# Mutating a minibinder against Tlet_0667

The target is the UPF0102 protein Tlet_0667 from Thermotogales.

Target sequence: MNWKEAEEKASRYLRHKGFKILARNYRTRFGEIDIIARYRGYLVFVEVKSGNSFFLPRTRVDLQKIRHIQLAANDYIMNTKDSFKGYRIDVIEVTEKGIEHFEDIQI

Starting binder: MSLIDRLKELAKEANKKTDDEDLYLHLSDLKTIVSQAAYEGWSNEELKKEIREFKEKAKDYPEAVEVANKMIEEIDQ

Predicted complex (target, then binder):
Amino acid sequence: MNWKEAEEKASRYLRHKGFKILARNYRTRFGEIDIIARYRGYLVFVEVKSGNSFFLPRTRVDLQKIRHIQLAANDYIMNTKDSFKGYRIDVIEVTEKGIEHFEDIQI
Amino acid sequence: MSLIDRLKELAKEANKKTDDEDLYLHLSDLKTIVSQAAYEGWSNEELKKEIREFKEKAKDYPEAVEVANKMIEEIDQ
Repeated sequence: MNWKEAEEKASRYLRHKGFKILARNYRTRFGEIDIIARYRGYLVFVEVKSGNSFFLPRTRVDLQKIRHIQLAANDYIMNTKDSFKGYRIDVIEVTEKGIEHFEDIQI
Repeated sequence: MSLIDRLKELAKEANKKTDDEDLYLHLSDLKTIVSQAAYEGWSNEELKKEIREFKEKAKDYPEAVEVANKMIEEIDQ
């Protein structure tokens, strides 16, 4: 499954769950956020993975990646005029067999 | 421009001037505090308390502390 297909499936999944998609492929000097959404007053920054492996909960292994995701998310936060009660980072893994949604991963 | 909007602008303007990633994150945390205050309807006293707590966490970053102090001054006007 190519990256564009995985991202499109993740977007449809999120909309079905009641998320409002605010932006896709948000680029910053620190990196790219795949999907930015709003859910129940939260800004939700979503990383989309395609394939069988997921290691984002392993904070030690992925510290550089997590830092860059947080920096890119904070770029969006600095530029939005919206108020929100908090933010979180989610990961969605898309495979041929379905979707796994890992909410509010540790940073 | 509302008080909330002025406070958000203080953090945003300071953030534009830095390439220091840690300072960038601290200034973003300040804006998040302001957004939370607006969303939750905090009193000015509650907001100032959170900004003062931020100053302790960011005490090694004088530029972030300076912005926090300016925010408190704006609230007190």

Every structure and outcome here is a computed prediction, untested by experiment.

## Glu21Tyr and Tyr39Gln

Should we prioritize Glu21Tyr with Tyr39Gln when choosing which binders to make?

Prediction: No; expected binding falls below that of the starting design, which remains the current lead. On binder helix 2, Glu21 forms a salt bridge with target Arg67 and touches Leu71, while binder Tyr39 rests against target Gly41, Ser83, Phe84 and Lys85. The mutant cannot be placed reliably, and neither mutation can be blamed alone.

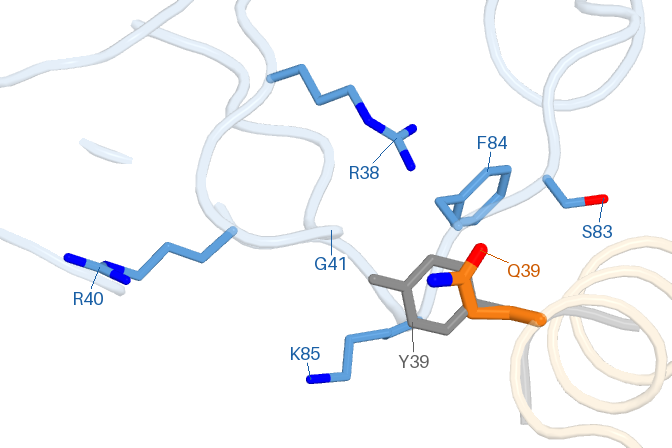
Tyr39Gln near target Gly41, Ser83, Phe84 and Lys85, with the old side chain gray, the new one orange and target residues blue. In every panel, a dashed line is a polar contact in that particular model; the text goes by what most predictions agree on, which may be fewer bonds.

## Asp19Asn

Does Asp19Asn improve, impair or maintain binding?

Prediction: It likely maintains it. Neutralizing this binder loop residue removes its salt bridge to target Arg29, suggesting that the pairing contributes little. The current lead keeps Asp19.

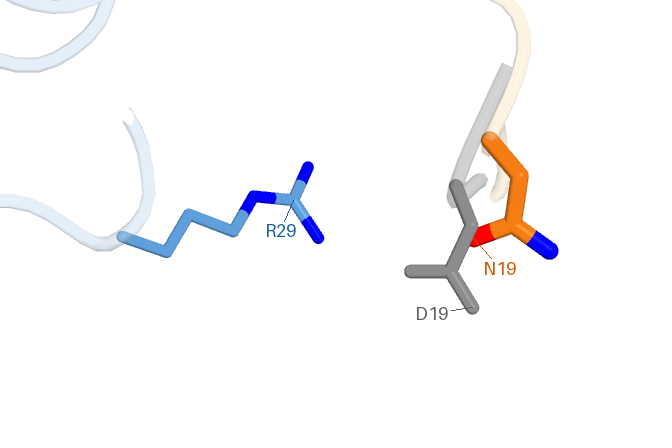
Asp19Asn beside target Arg29.

## Glu21Asp

Should Glu21Asp go into the affinity-maturation round?

Prediction: Optional; modelled binding seems unaffected. The shorter acid still touches target Leu71 but no longer bridges to Arg67, and binder Asp19 loses its bridge to target Arg29. Both losses appear tolerable, though Glu21 stays.

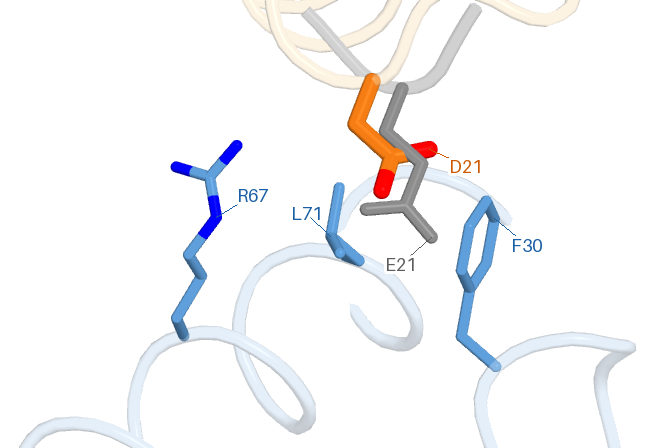
Glu21Asp with target Phe30, Arg67 and Leu71.

## Tyr39Leu

Does Tyr39Leu deserve priority?

Prediction: No; computed binding falls, so Tyr39 stays. No dependable binding position emerges with leucine. Tyrosine's broad, flat ring may cover target Gly41 and Ser83 to Lys85 in a way that a branched side chain cannot.

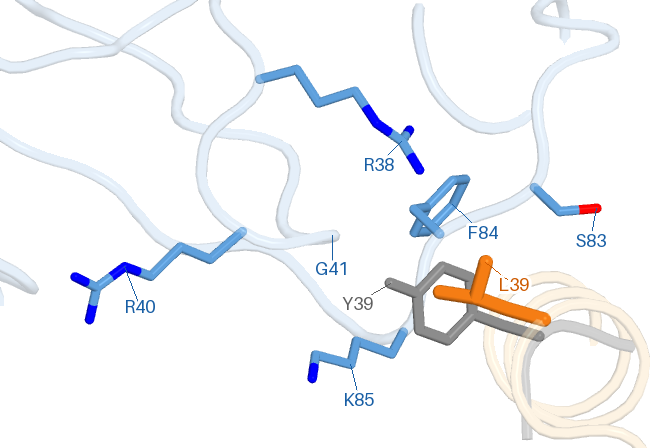
Tyr39Leu with target Gly41, Ser83, Phe84 and Lys85.

## Thr32Tyr

What would you expect Thr32Tyr to do to binding?

Prediction: It likely impairs it, and is dropped. Thr32, on binder helix 2, sits against target Phe84. A bulky ring may not fit there, but the mutant's placement is too uncertain to show this.

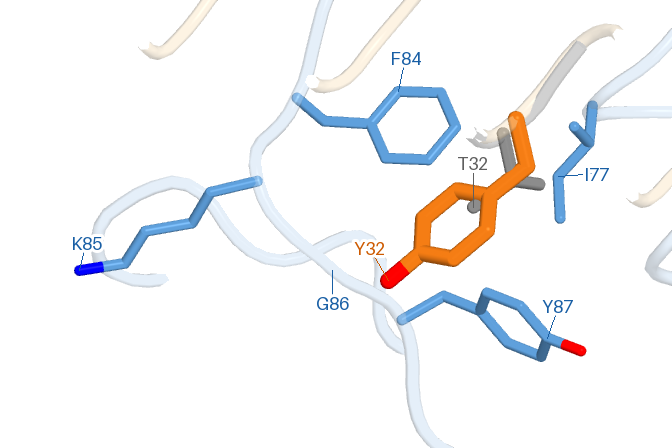
Thr32Tyr near target Ile77, Phe84 and Tyr87.

## Ser35Gln

Does Ser35Gln belong in affinity maturation?

Prediction: No; it seems to undermine modelled binding. Binder Ser35, one helical turn beyond Thr32, also lies against target Phe84. Glutamine leaves the complex poorly defined, so the contacts offer no explanation.

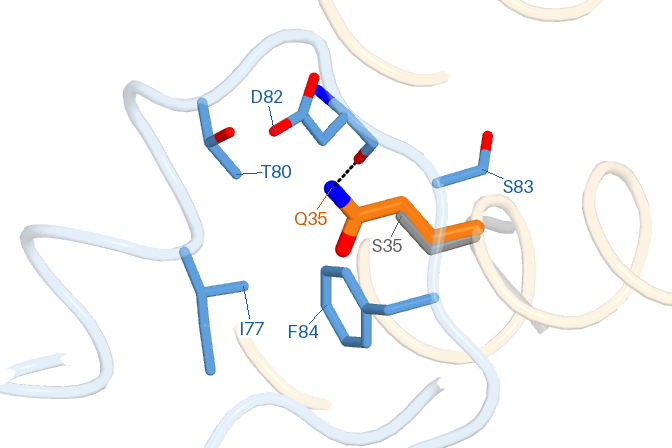
Ser35Gln near target Asp82, Ser83 and Phe84.

## Glu40Ser

Is there reason to prioritize Glu40Ser?

Prediction: None in particular; expected binding is unchanged. Glu40, late in binder helix 2, only grazes target Lys85, and serine makes no lasting contact. There seems little to lose or gain, and Glu40 remains.

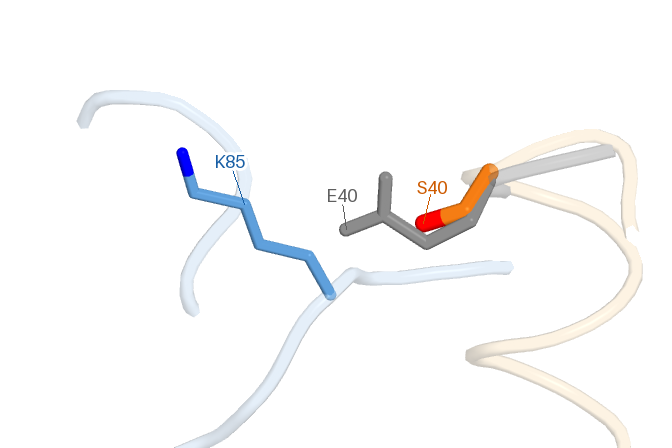
Glu40Ser beside target Lys85.

## Ser28Ala and Lys31Tyr

Do Ser28Ala and Lys31Tyr together improve, impair or maintain binding?

Prediction: They likely improve it, and this design becomes the current lead. On binder helix 2, Ala28 still touches target Asn74 but gives up serine's hydrogen bond to it and the contact with Met78. Binder Lys31 hydrogen-bonds to the target backbone at Ile77, Met78 and Thr80; tyrosine keeps only the Thr80 bond and lies against both Ile77 and Met78. Nonpolar packing may outweigh the lost bonds, though neither mutation can take sole credit.

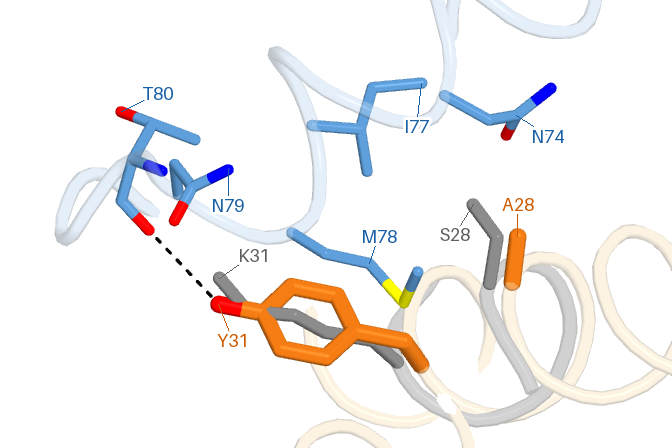
Ser28Ala and Lys31Tyr with target Asn74, Ile77, Met78 and Thr80.

## Thr32Tyr alongside Ala28 and Tyr31

With these new neighbors, should Thr32Tyr enter affinity maturation?

Prediction: No; it seems to undermine computed binding severely. Threonine's contact with target Phe84 again gives way to an uncertain complex. Two setbacks in different backgrounds suggest limited room here.

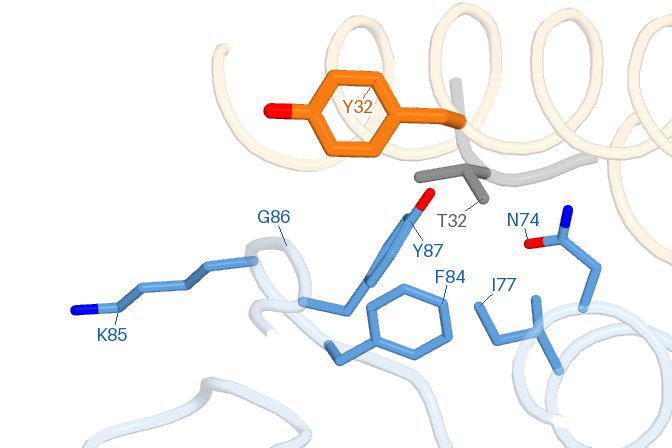
Thr32Tyr near target Asn74, Ile77, Phe84 and Tyr87.

## Glu21Tyr and Tyr39Ser

Should we put Glu21Tyr with Tyr39Ser high on our list?

Prediction: No; expected binding falls sharply, and the design has no trustworthy placement. It removes both the acid facing target Arg67 and the ring covering target Ser83 to Lys85. Their separate costs are unknown, although Tyr39Leu already suggests that the ring matters.

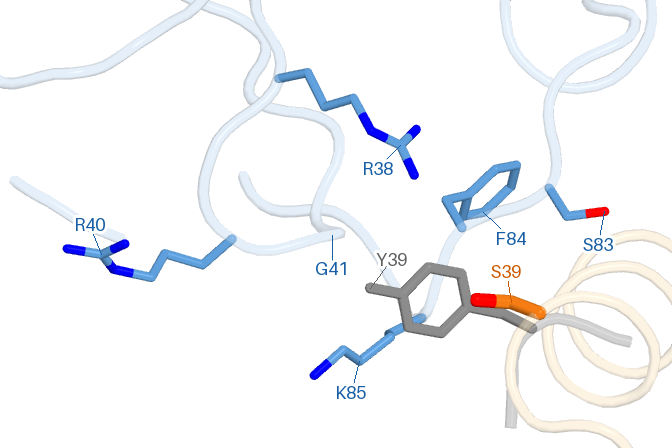
Tyr39Ser with target Gly41, Ser83, Phe84 and Lys85.

## Ser35Tyr

How would you expect Ser35Tyr to affect binding?

Prediction: It likely maintains it, and Ser35 stays. Like serine in the current lead, tyrosine touches target Phe84 and hydrogen-bonds to its backbone. Binder Asn15 gains a backbone hydrogen bond to target Arg29, while binder Lys8, Gln36 and Tyr39 each lose an interaction. Since tyrosine is tolerated, size alone seems not to explain the Ser35Gln result.

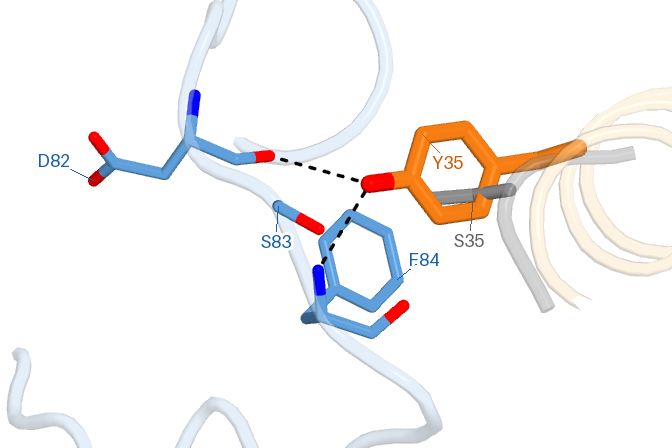
Ser35Tyr with target Asp82, Ser83 and Phe84.

## Tyr24Leu

Should Tyr24Leu go forward into affinity maturation?

Prediction: Yes; it seems to boost modelled binding and joins the current lead. Tyr24, on binder helix 2, touches target Phe30 and Leu71 and hydrogen-bonds to the backbone of Asp75. Leucine retains only the Phe30 contact in this design. These losses do not explain the gain; perhaps a smaller nonpolar group settles more easily here.

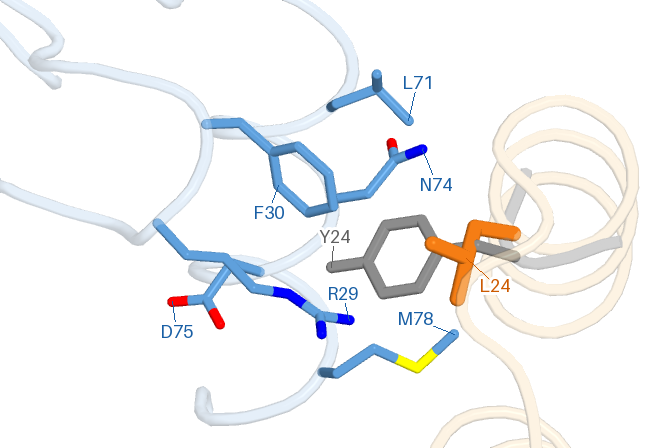
Tyr24Leu with target Phe30, Leu71 and Asp75.

## Glu21Leu

Is a design carrying Glu21Leu one to make first?

Prediction: No; computed binding falls. Leucine touches target Phe30 as well as Leu71 but cannot pair with Arg67. Aspartate loses that bridge harmlessly in the starting design, so negative charge or polarity may matter more than the bridge itself.

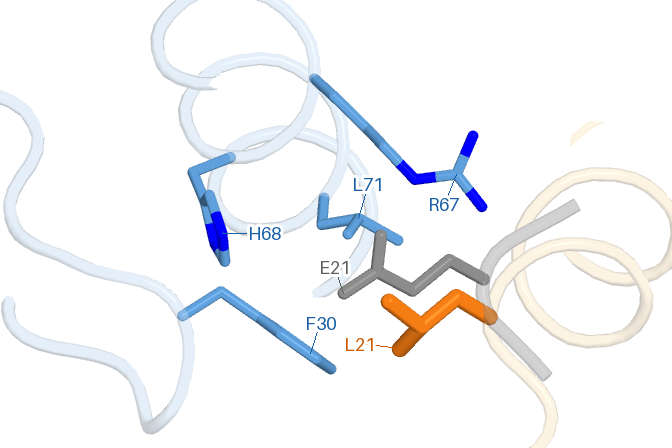
Glu21Leu with target Phe30, Arg67 and Leu71.

## Gln36Tyr

Will Gln36Tyr strengthen, weaken or preserve binding?

Prediction: It likely weakens it, so Gln36 stays. Either side chain reaches target Lys85 from binder helix 2. Elsewhere, binder Lys8, Tyr31 and Ser35 lose hydrogen bonds to target Ser83, Thr80 and Phe84, respectively, while binder Lys12 gains one to target Met78. The ring may shift the surrounding interface unfavorably.

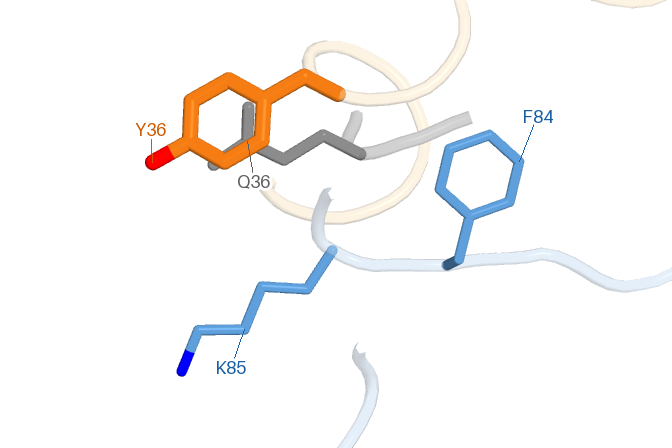
Gln36Tyr beside target Phe84 and Lys85.

## Leu24Lys and Leu25Pro

Should affinity maturation include Leu24Lys with Leu25Pro?

Prediction: No; the pair seems to undermine modelled binding. Binder Lys24 touches target Phe30 and Leu71 but brings a positive charge near Arg29. At binder position 25, proline keeps the contact with target Leu71, loses Gln70 and may distort the helix. Repulsion, distortion or both could outweigh a new hydrogen bond from binder Asp29 to target Tyr87.

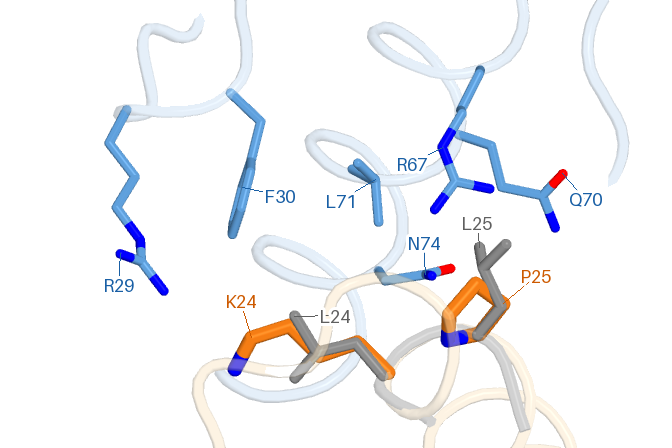
Leu24Lys and Leu25Pro with target Arg29, Phe30, Gln70 and Leu71.

## Ala28Leu

Should we prioritize Ala28Leu?

Prediction: Yes; expected binding rises greatly, making this the current lead. Alanine touches only target Asn74, whereas leucine also reaches Ile77 and Tyr87. Its longer, branched side chain probably fills space that alanine leaves empty, shielding nonpolar surface from water.

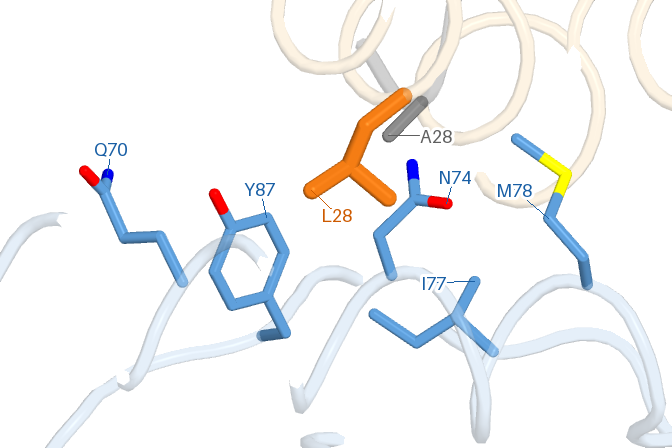
Ala28Leu with target Asn74, Ile77 and Tyr87.

## Gln36Arg

Would you estimate that Gln36Arg improves, impairs or maintains binding?

Prediction: It likely maintains it, and Gln36 is retained. Both residues lie against target Lys85 and form a backbone-to-backbone hydrogen bond with target Phe84. A long, flexible side chain may be enough to preserve this arrangement.

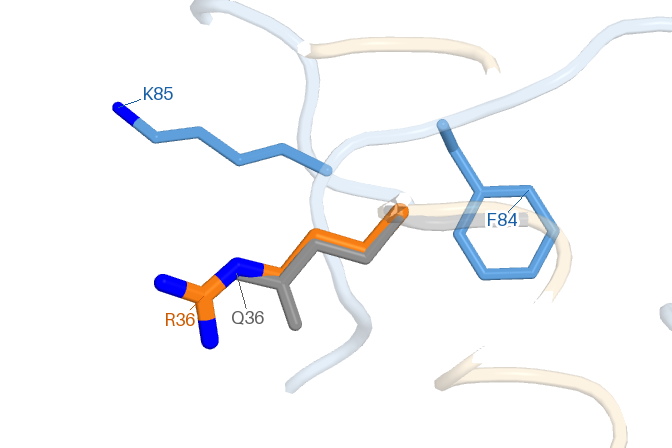
Gln36Arg beside target Phe84 and Lys85.

## Leu28Tyr and Asp29Glu

Do Leu28Tyr and Asp29Glu belong in affinity maturation?

Prediction: No; together they seem to undermine computed binding severely. Binder Tyr28 still touches target Asn74 but trades Ile77 and Tyr87 for Leu71 and Met78. Binder position 29 loses its faint contact with target Tyr87, and binder Tyr31 parts from target Phe84. The ring may not fit where leucine does, though the two mutations are not tested separately.

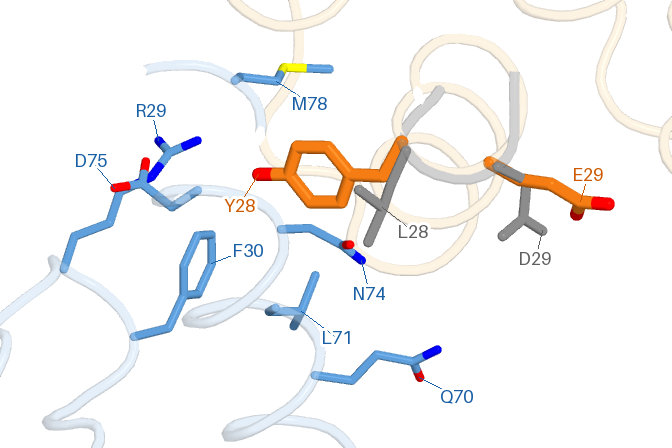
Leu28Tyr and Asp29Glu with target Leu71, Asn74 and Met78.

## What the target favors

The best design carries Tyr24Leu, Ser28Leu (by way of alanine) and Lys31Tyr. It is predicted to bind far better than the starting design, with a confidently modelled interface.

Final binder: MSLIDRLKELAKEANKKTDDEDLLLHLLDLYTIVSQAAYEGWSNEELKKEIREFKEKAKDYPEAVEVANKMIEEIDQ

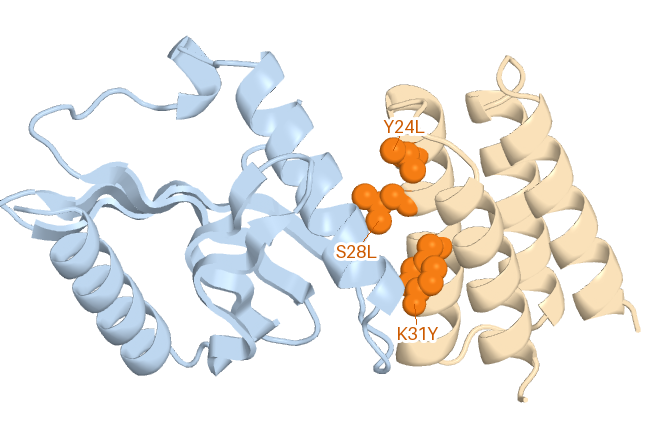
The final complex, with the target pale blue, the binder pale orange and side chains that differ from the start as orange spheres.

The predictions favor a largely nonpolar face on binder helix 2. Leu24 meets target Phe30 and Leu71, Leu28 reaches target Ile77 and Tyr87, and Tyr39 covers target Gly41 and Ser83 to Lys85. Binder Tyr31 lies against target Ile77, Met78 and Phe84, although its individual benefit is never isolated.

Around this face, they favor an acid at binder position 21 near target Arg67, a compact threonine at 32, and flexible glutamine or arginine at 36. Position 35 accepts serine or tyrosine but disfavors glutamine, while 19 and 40 tolerate losing their charge. The predictions argue against replacing Tyr39, placing tyrosine at 32 or 36, and the pairs Leu24Lys with Leu25Pro and Leu28Tyr with Asp29Glu.